# Tuning an antibody against a Clavibacter protein

The target is a septum formation-related domain-containing protein from *Clavibacter michiganensis*, possibly just one domain of it. The site spans a helical stretch, a neighboring strand and several loops, one rich in glycine.

Target sequence: MQGPAAAGVQAWDALLGGECIEPYATPWEEEFTVVDCGSEHHAQMVARVALPQTGDEFPGEDAVRDSADELCIADTVIDYAAARAYDDVQYQAAYPISQDEWMAGDRDVYCFVSRAGGGTFTGTIGVPQPPVVP

Starting antibody Fv: VH: EVQLQQSGAELVRPGALVKLSCKASGFRVRVNPIHWVKQRPEQGLEWIGWINAFIGETIYDPRFRGKASITADTSSNTAYLQLSSLTSEDAAVYYCATLLPPSKTPDFYWGQGTTLTVSA VL: DIQMTQSPSSLFASLGGKVTITCKASQDISDFLAWFQHKPGKGPRLLIHYADRLRPGIPSRFSGSGSGRDYSFSISNLEPEDIATYYCLQQYSGYTFGGGTKLEIK

This is the structural model for those sequences.
Amino acid sequence: MQGPAAAGVQAWDALLGGECIEPYATPWEEEFTVVDCGSEHHAQMVARVALPQTGDEFPGEDAVRDSADELCIADTVIDYAAARAYDDVQYQAAYPISQDEWMAGDRDVYCFVSRAGGGTFTGTIGVPQPPVVP
Amino acid sequence: EVQLQQSGAELVRPGALVKLSCKASGFRVRVNPIHWVKQRPEQGLEWIGWINAFIGETIYDPRFRGKASITADTSSNTAYLQLSSLTSEDAAVYYCATLLPPSKTPDFYWGQGTTLTVSA
Amino acid sequence: DIQMTQSPSSLFASLGGKVTITCKASQDISDFLAWFQHKPGKGPRLLIHYADRLRPGIPSRFSGSGSGRDYSFSISNLEPEDIATYYCLQQYSGYTFGGGTKLEIK
Repeated sequence: MQGPAAAGVQAWDALLGGECIEPYATPWEEEFTVVDCGSEHHAQMVARVALPQTGDEFPGEDAVRDSADELCIADTVIDYAAARAYDDVQYQAAYPISQDEWMAGDRDVYCFVSRAGGGTFTGTIGVPQPPVVP
Repeated sequence: EVQLQQSGAELVRPGALVKLSCKASGFRVRVNPIHWVKQRPEQGLEWIGWINAFIGETIYDPRFRGKASITADTSSNTAYLQLSSLTSEDAAVYYCATLLPPSKTPDFYWGQGTTLTVSA
Repeated sequence: DIQMTQSPSSLFASLGGKVTITCKASQDISDFLAWFQHKPGKGPRLLIHYADRLRPGIPSRFSGSGSGRDYSFSISNLEPEDIATYYCLQQYSGYTFGGGTKLEIK
């Protein structure tokens, strides 16, 4: 499925990559309000990327976080020229943090950018993402 | 577990230079900014600046430009605050801090502070 | 540069009472304001984020309000453990602390 998801309220796991979000506080919300990226927005969910770990045993939060960081900061995810137009862009992510989530099949990282000073973006910060495969 | 471990207390002479360290664990300095804050009892808290290694930016409050230099070593996950040309005005407790959601709850995480004493 | 004017600089209050502290920004900061409690020997403790969002684990007798340039912080049902210095911090553009408010309970 090709992102971004439609404007309006979306469940966290309906996000596909490219969604501009207003309001935004944390990547761990159950729902997000998707808005047009031409409007001012507090955050963009720039990519939904599969974690590299496999198997039934949860790899541990540290390992998953380290993988999420590497996946989310890649040049294929972040347009750094666009990001540097704002001097305070920060990255945050949501990912599985427990054996229960891992066993339920949660294997994706949801990569977010926002401004540490709390300002807004206009336009996109993320690189266009390929379709998410179910 | 998110932690910021700061270097020990410093006693220095006027005109000297000092470099304070802040080692992070539980998150990566490469992706999350580190702030430095000065605290004197009569002056309260003053934001010195931050290093945002994610986008390669360092920002200082104008009052600390020329006084402070903030750097990071992402391979050791450590941020540094260098203070030059020390005077009695620089005697203070210095904190490093970061704002991040560790897993489910956003918070400001603070180091334990480093006391800098400047003696005549 | 965004300046923060916090008032009052000190307060005396009675146990069980209520106090209110204000911060005024030099420009609209769009609710990007935090409130911290600071006790000697420890780093500041975050109480409220985004002007009125109480951090989990902080008692509900702490509250924040305001918008634009004008923000308030209140403590009700004052307890002895509330003796501290309180600071606002703007997070809109750079970071600026208010001057602080020292709370004493008599």

Numbering runs sequentially along each chain. Antibody residues are marked heavy or light, and all others belong to the target. Every structure and effect on binding here comes from computation, not experiment. Each mutant is built on the best design so far, the baseline.

## 1. Heavy I55M, light Q91E

Were the antibody to take on these swaps, predicted binding would improve. In CDR-H2, heavy Ile55 rests against Asp87 and Val89, its backbone hydrogen-bonding to Arg84. Heavy Met55 instead lies across Tyr80, Ala83, Arg84 and Val89, while heavy Phe54 loses Ile78. Light 91 only grazes the glycine-rich loop either way.

Methionine's longer, flexible chain may suit this patch, though the swaps share the credit. Both enter the baseline.

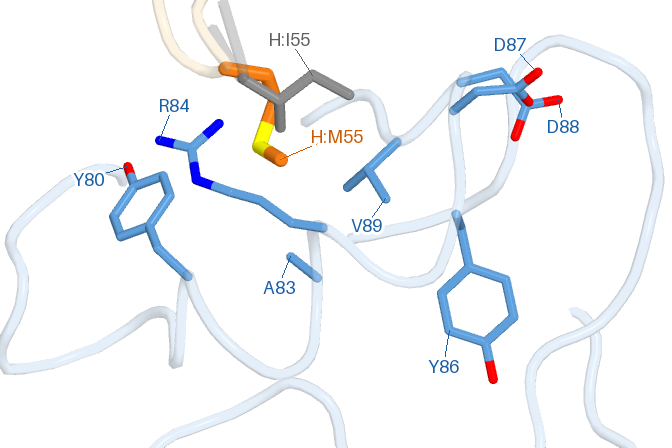
Heavy I55M near Tyr80, Ala83, Arg84 and Val89, with the old side chain gray, the new one orange and target residues blue. In every panel, a dashed line is a polar contact in that particular model; the text counts only contacts that most of the models share.

## 2. Heavy T105S, light F32I and R53N

This trio is likely neutral for binding. Light 32 moves from Gly118 to Gly117, light 53 gives up a salt bridge to Glu29, and heavy 105 makes no lasting contact. Light Tyr92 and Tyr95 also lose hydrogen bonds to the target's backbone. The contacts don't explain why these losses cost so little. The baseline stays.

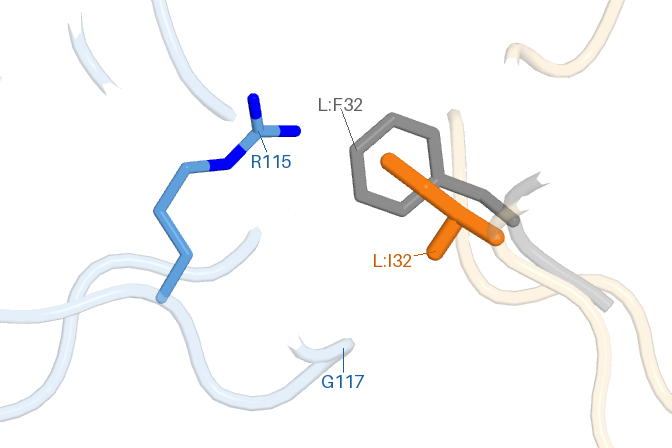
Light F32I beside Arg115 and Gly117, with the old antibody overlaid on the new pose.

## 3. Heavy L100Y

As long as it carries this lone swap, the antibody is expected to underperform the baseline. Neither side chain holds on to the target, yet heavy Met55 loses Val89 and light Tyr92 loses its backbone hydrogen bond with Gly117. The larger ring may act indirectly, by nudging nearby loops.

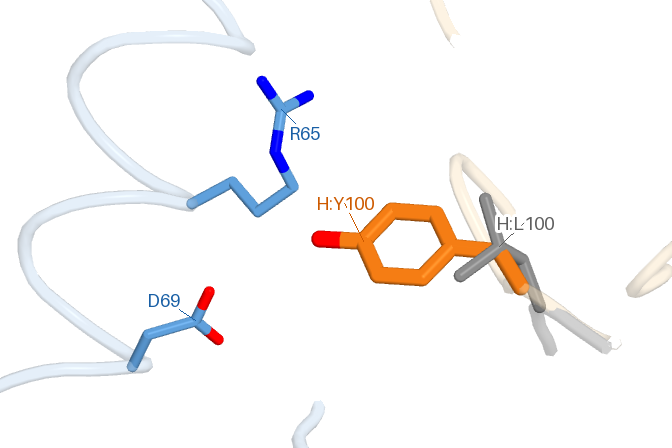
Heavy L100Y, shown with Arg65 and Asp69.

## 4. Heavy F54Y, K104R and T105R

For predicted binding, this combination is very harmful. In the baseline, heavy Phe54 nestles among Ile73, Tyr80, Gln90 and Tyr91, heavy Lys104 leans on Trp28, and heavy Thr105 has no steady partner. The mutant can't be placed reliably on the target, and no single swap can be blamed.

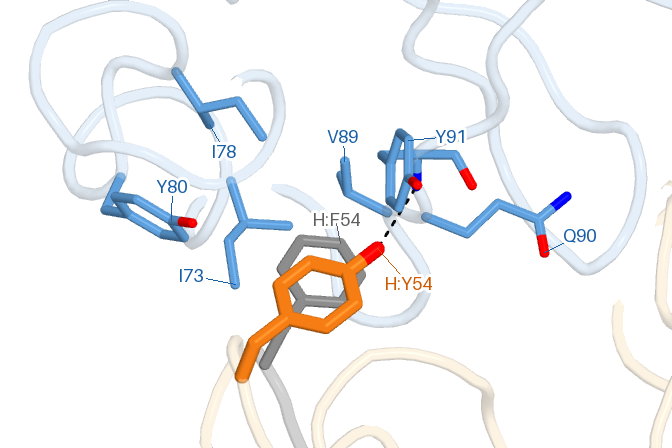
Heavy F54Y among Ile73, Tyr80, Gln90 and Tyr91.

## 5. Heavy K104N and T105V, light R53K

Adopting these three would weaken modelled binding. Heavy Asn104 merely brushes Thr26, where lysine lay against Trp28, and heavy 105 stays uninvolved. Light Lys53 keeps the positive charge but not the Glu29 salt bridge, and light Tyr92 loses its Gly117 bond. Asparagine may be too short to cover the tryptophan ring.

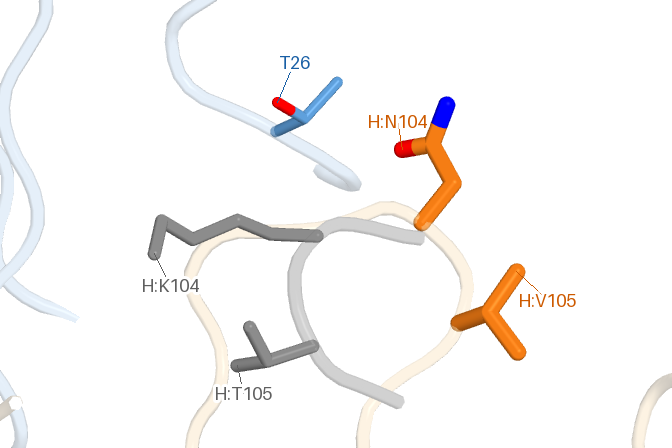
Heavy K104N and T105V near Thr26, with the old antibody overlaid on the new pose.

## 6. Heavy R30W and S103V, light F32T

These swaps are likely detrimental to binding. Heavy Val103 turns glancing contacts into packing against Ile97 and a backbone hydrogen bond to Trp28. However, heavy Trp30 loses arginine's faint touch on Glu70 and Ile73, light Thr32 lets go of Gly118, and heavy Arg28 loses its Glu70 salt bridge. The losses seem to outweigh the local gain.

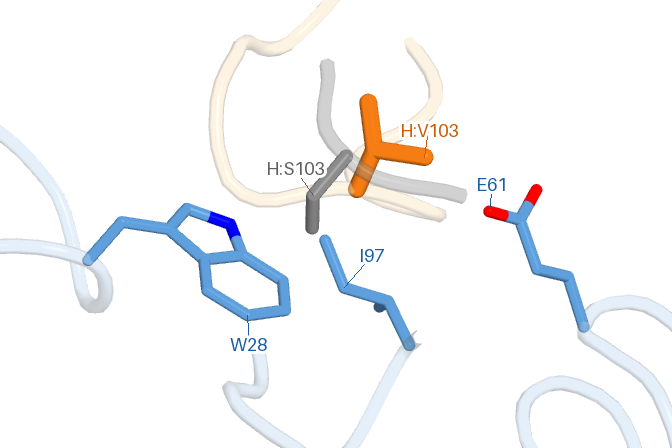
Heavy S103V near Trp28 and Ile97, with the old antibody overlaid on the new pose.

## 7. Heavy M55K and K104I

With this pair included, the antibody is predicted to fall far behind the baseline. The swaps replace the methionine spanning the Tyr80 patch and the lysine resting on Trp28. No trustworthy pose emerges, and either change could be responsible.

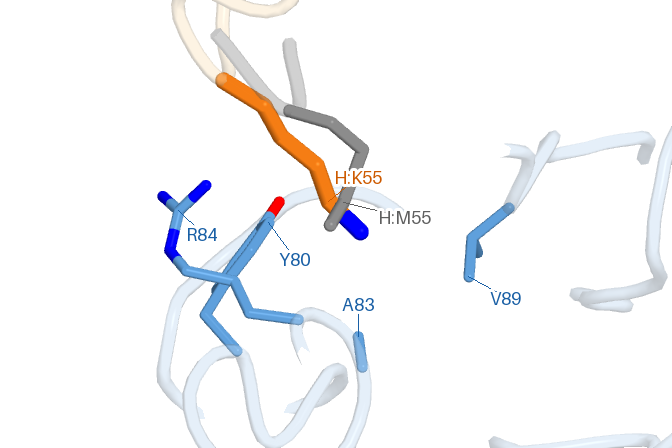
Heavy M55K near Tyr80, Ala83, Arg84 and Val89, with the mutant overlaid on the earlier pose.

## 8. Heavy F54Y, P101I and S103T

For computed binding, this set is harmful. Heavy Tyr54 gains a hydrogen bond to the Tyr91 backbone, heavy Ile101 adds Pro27 to its Gln92 contact, and heavy Thr103 settles against Ile97. The latter two also make backbone hydrogen bonds to Trp28.

Meanwhile, heavy 54 loses Gln90 and heavy Met55 loses Val89. Disturbed CDR-H2 packing may matter more than the added bonds.

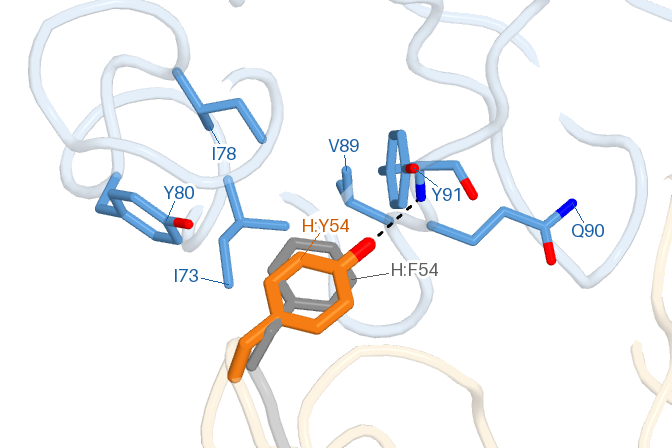
Heavy F54Y surrounded by Ile73, Tyr80, Val89 and Tyr91.

## 9. Heavy M55K

Were the antibody to take on this swap alone, the result would be a large predicted loss of binding. Methionine's fit against Tyr80, Ala83, Arg84 and Val89 gives way to no dependable pose. Lysine has similar reach, so the likely problem is a positive charge on a largely nonpolar patch beside Arg84. This alone could account for mutant 7.

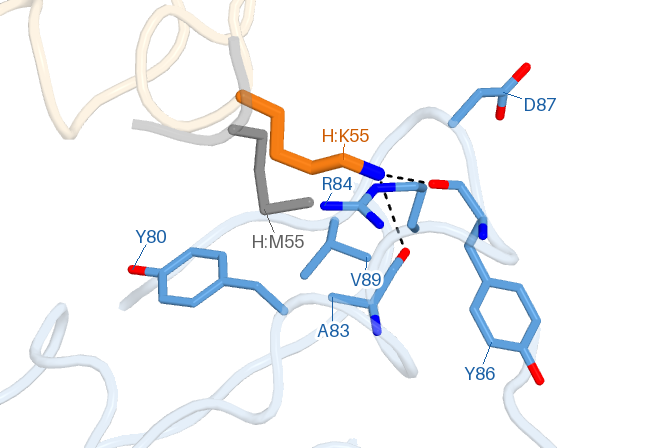
Heavy M55K facing Tyr80, Ala83, Arg84 and Val89.

## 10. Light F32E

Light F32E is likely beneficial for binding. In CDR-L1, phenylalanine lies against Gly118. Glutamate contacts both Gly117 and Gly118 and hydrogen-bonds to the Gly119 backbone. Glycines leave their backbone accessible, which plausibly suits a carboxylate.

The pose shifts, and light Tyr92, Ser93 and Tyr95 lose their hydrogen bonds to this loop. Light Glu32 also sits near the like-charged Asp88. Even so, this mutant becomes the baseline.

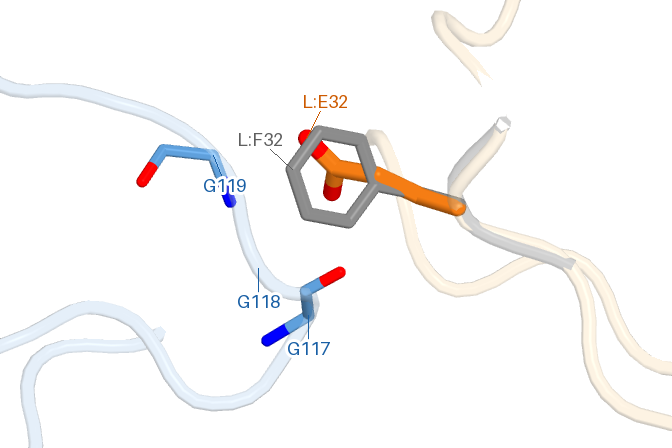
Light F32E along Gly117, Gly118 and Gly119, with the old antibody overlaid on the new pose.

## 11. Heavy V31R, light S93Y

As long as both are present, binding is expected to trail the baseline badly. Heavy Val31 tucks against Asp69, Ile73 and Tyr91, whereas light Ser93 only skims Asp87. The mutant's placement is uncertain, but arginine may be too large for valine's niche.

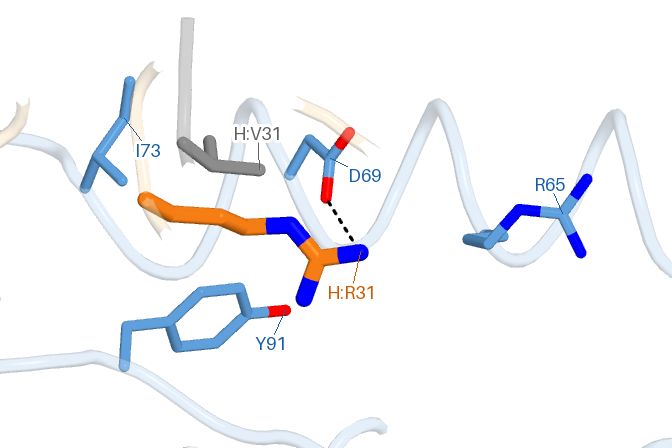
Heavy V31R near Asp69, Ile73 and Tyr91.

## 12. Heavy F54Q and E57I, light S93F

For modelled binding, these swaps are severely damaging. Heavy Gln54 keeps Ile73 and Tyr80, even hydrogen-bonding to the latter, but loses Gln90 and Tyr91. Heavy Arg30 also slips off Ile73. Heavy 57 remains peripheral, and light Phe93 loses a marginal Asp87 contact. Removing the aromatic ring at heavy 54 is a plausible cause, though it isn't isolated.

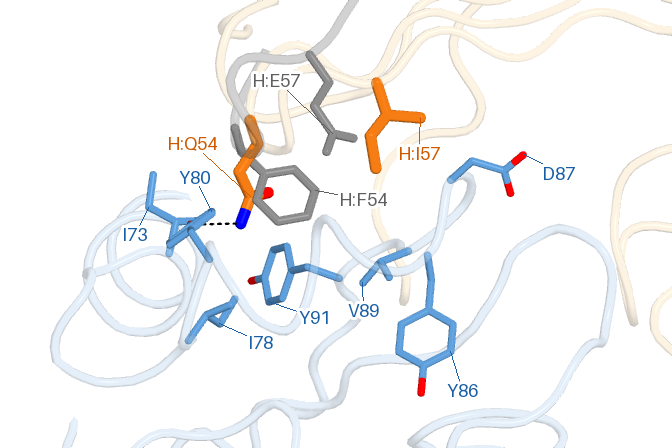
Heavy F54Q and E57I with Ile73, Tyr80, Tyr86, Asp87 and Tyr91.

## 13. Light S93Y

Making this swap alone would leave predicted binding about the same. Tyrosine, like serine, hardly reaches Asp87, while heavy Arg28 picks up contact with Asp69. The baseline stays, and heavy V31R looks like the main culprit in mutant 11.

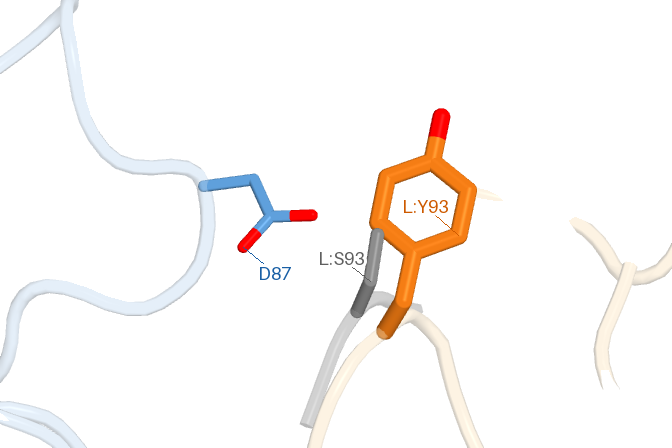
Light S93Y beside Asp87.

## 14. Heavy L100Y and D107E, light Y95R

Relative to the baseline, this combination is likely to help binding. Heavy Tyr100 now grazes Gln90 and Gln92, heavy 107 still has no lasting contact, and light 95 goes from brushing Asp88 and Ala116 to brushing Ala116 and Gly117. Such faint contacts don't explain the gain.

Heavy L100Y hurt on an earlier baseline, so its effect may depend on context, or its companions may outweigh it. All three are carried forward.

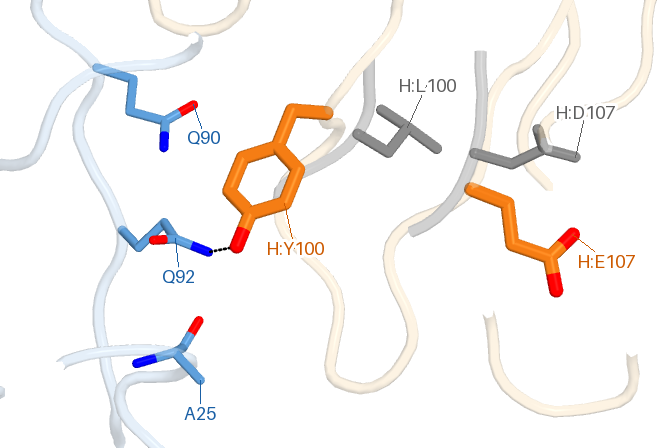
Heavy L100Y and D107E with Ala25, Gln90 and Gln92.

## 15. Heavy V31I and M55S

With these swaps in place, the antibody is predicted to bind far more weakly than the baseline. Isoleucine adds bulk where valine meets Asp69, Ile73 and Tyr91, and serine removes most of the side chain covering the Tyr80 patch. Either could hurt, but there is no reliable pose to inspect.

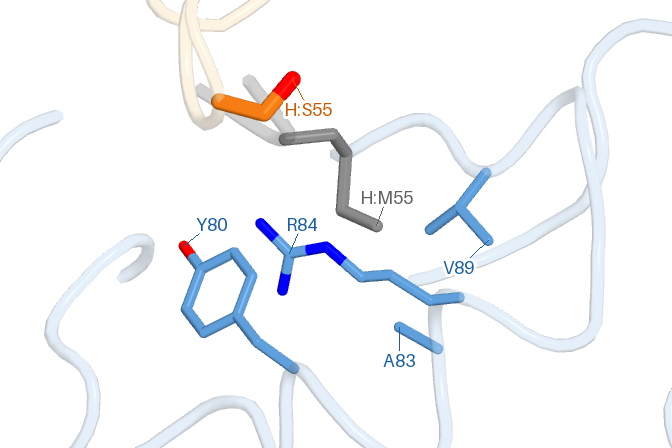
Heavy M55S near Tyr80, Ala83, Arg84 and Val89, with the mutant overlaid on the earlier pose.

## 16. Heavy M55V

For predicted binding, this swap is harmful. Heavy Val55 keeps the backbone hydrogen bond to Arg84 that methionine makes in this baseline, but loses the packing against Tyr80, Ala83, Arg84 and Val89. Farther off, heavy Gly26 loses its bond to Arg65, and heavy Arg30 its packing and salt bridge with Glu70. Being nonpolar seems insufficient here without reach.

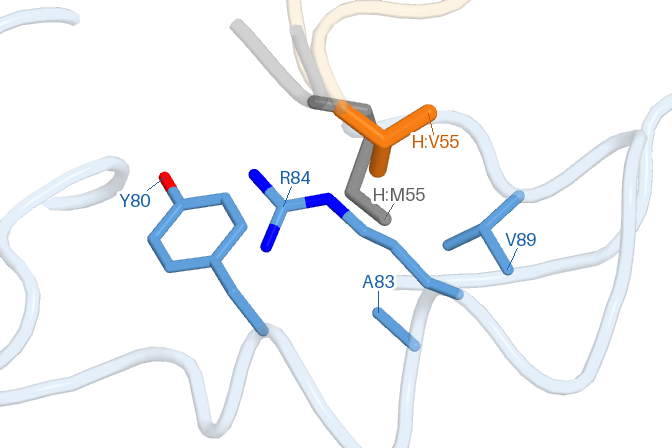
Heavy M55V opposite Tyr80, Ala83, Arg84 and Val89.

## What this target wants

The best design is mutant 14, predicted to bind far better than the start. It carries heavy I55M, L100Y and D107E, plus light F32E, Q91E and Y95R.

Final sequence: VH: EVQLQQSGAELVRPGALVKLSCKASGFRVRVNPIHWVKQRPEQGLEWIGWINAFMGETIYDPRFRGKASITADTSSNTAYLQLSSLTSEDAAVYYCATLYPPSKTPEFYWGQGTTLTVSA VL: DIQMTQSPSSLFASLGGKVTITCKASQDISDELAWFQHKPGKGPRLLIHYADRLRPGIPSRFSGSGSGRDYSFSISNLEPEDIATYYCLQEYSGRTFGGGTKLEIK

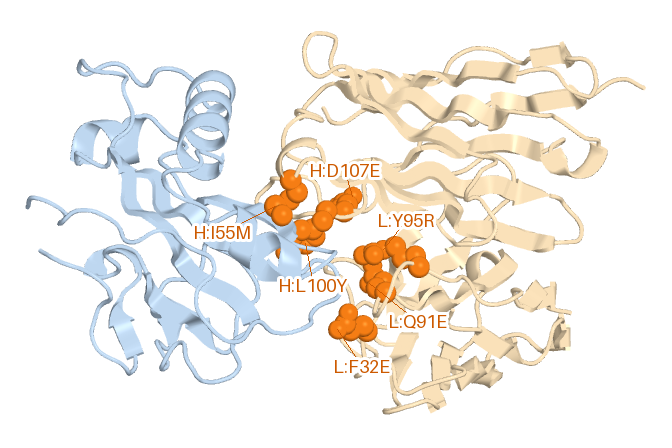
The final complex, with the target pale blue, the antibody pale orange and changed side chains as orange spheres.

The predictions favor a nonpolar core: phenylalanine at heavy 54 against Ile73, Tyr80 and Tyr91, a long, uncharged methionine at heavy 55, and a compact valine at heavy 31. The case for heavy 55 is firmest, since it rests on single swaps.

Around that core, the favored design pairs heavy Arg28 and Arg30 with the acidic helix at Glu70, and lays heavy Lys104 against Trp28 and Ile97. At light 32, the predictions prefer glutamate, which can hydrogen-bond to the glycine-rich loop.

They disfavor a positive charge or a short side chain at heavy 55, probably extra bulk at heavy 31 and added polarity at heavy 54, and new hydrogen bonds that come at the expense of core packing.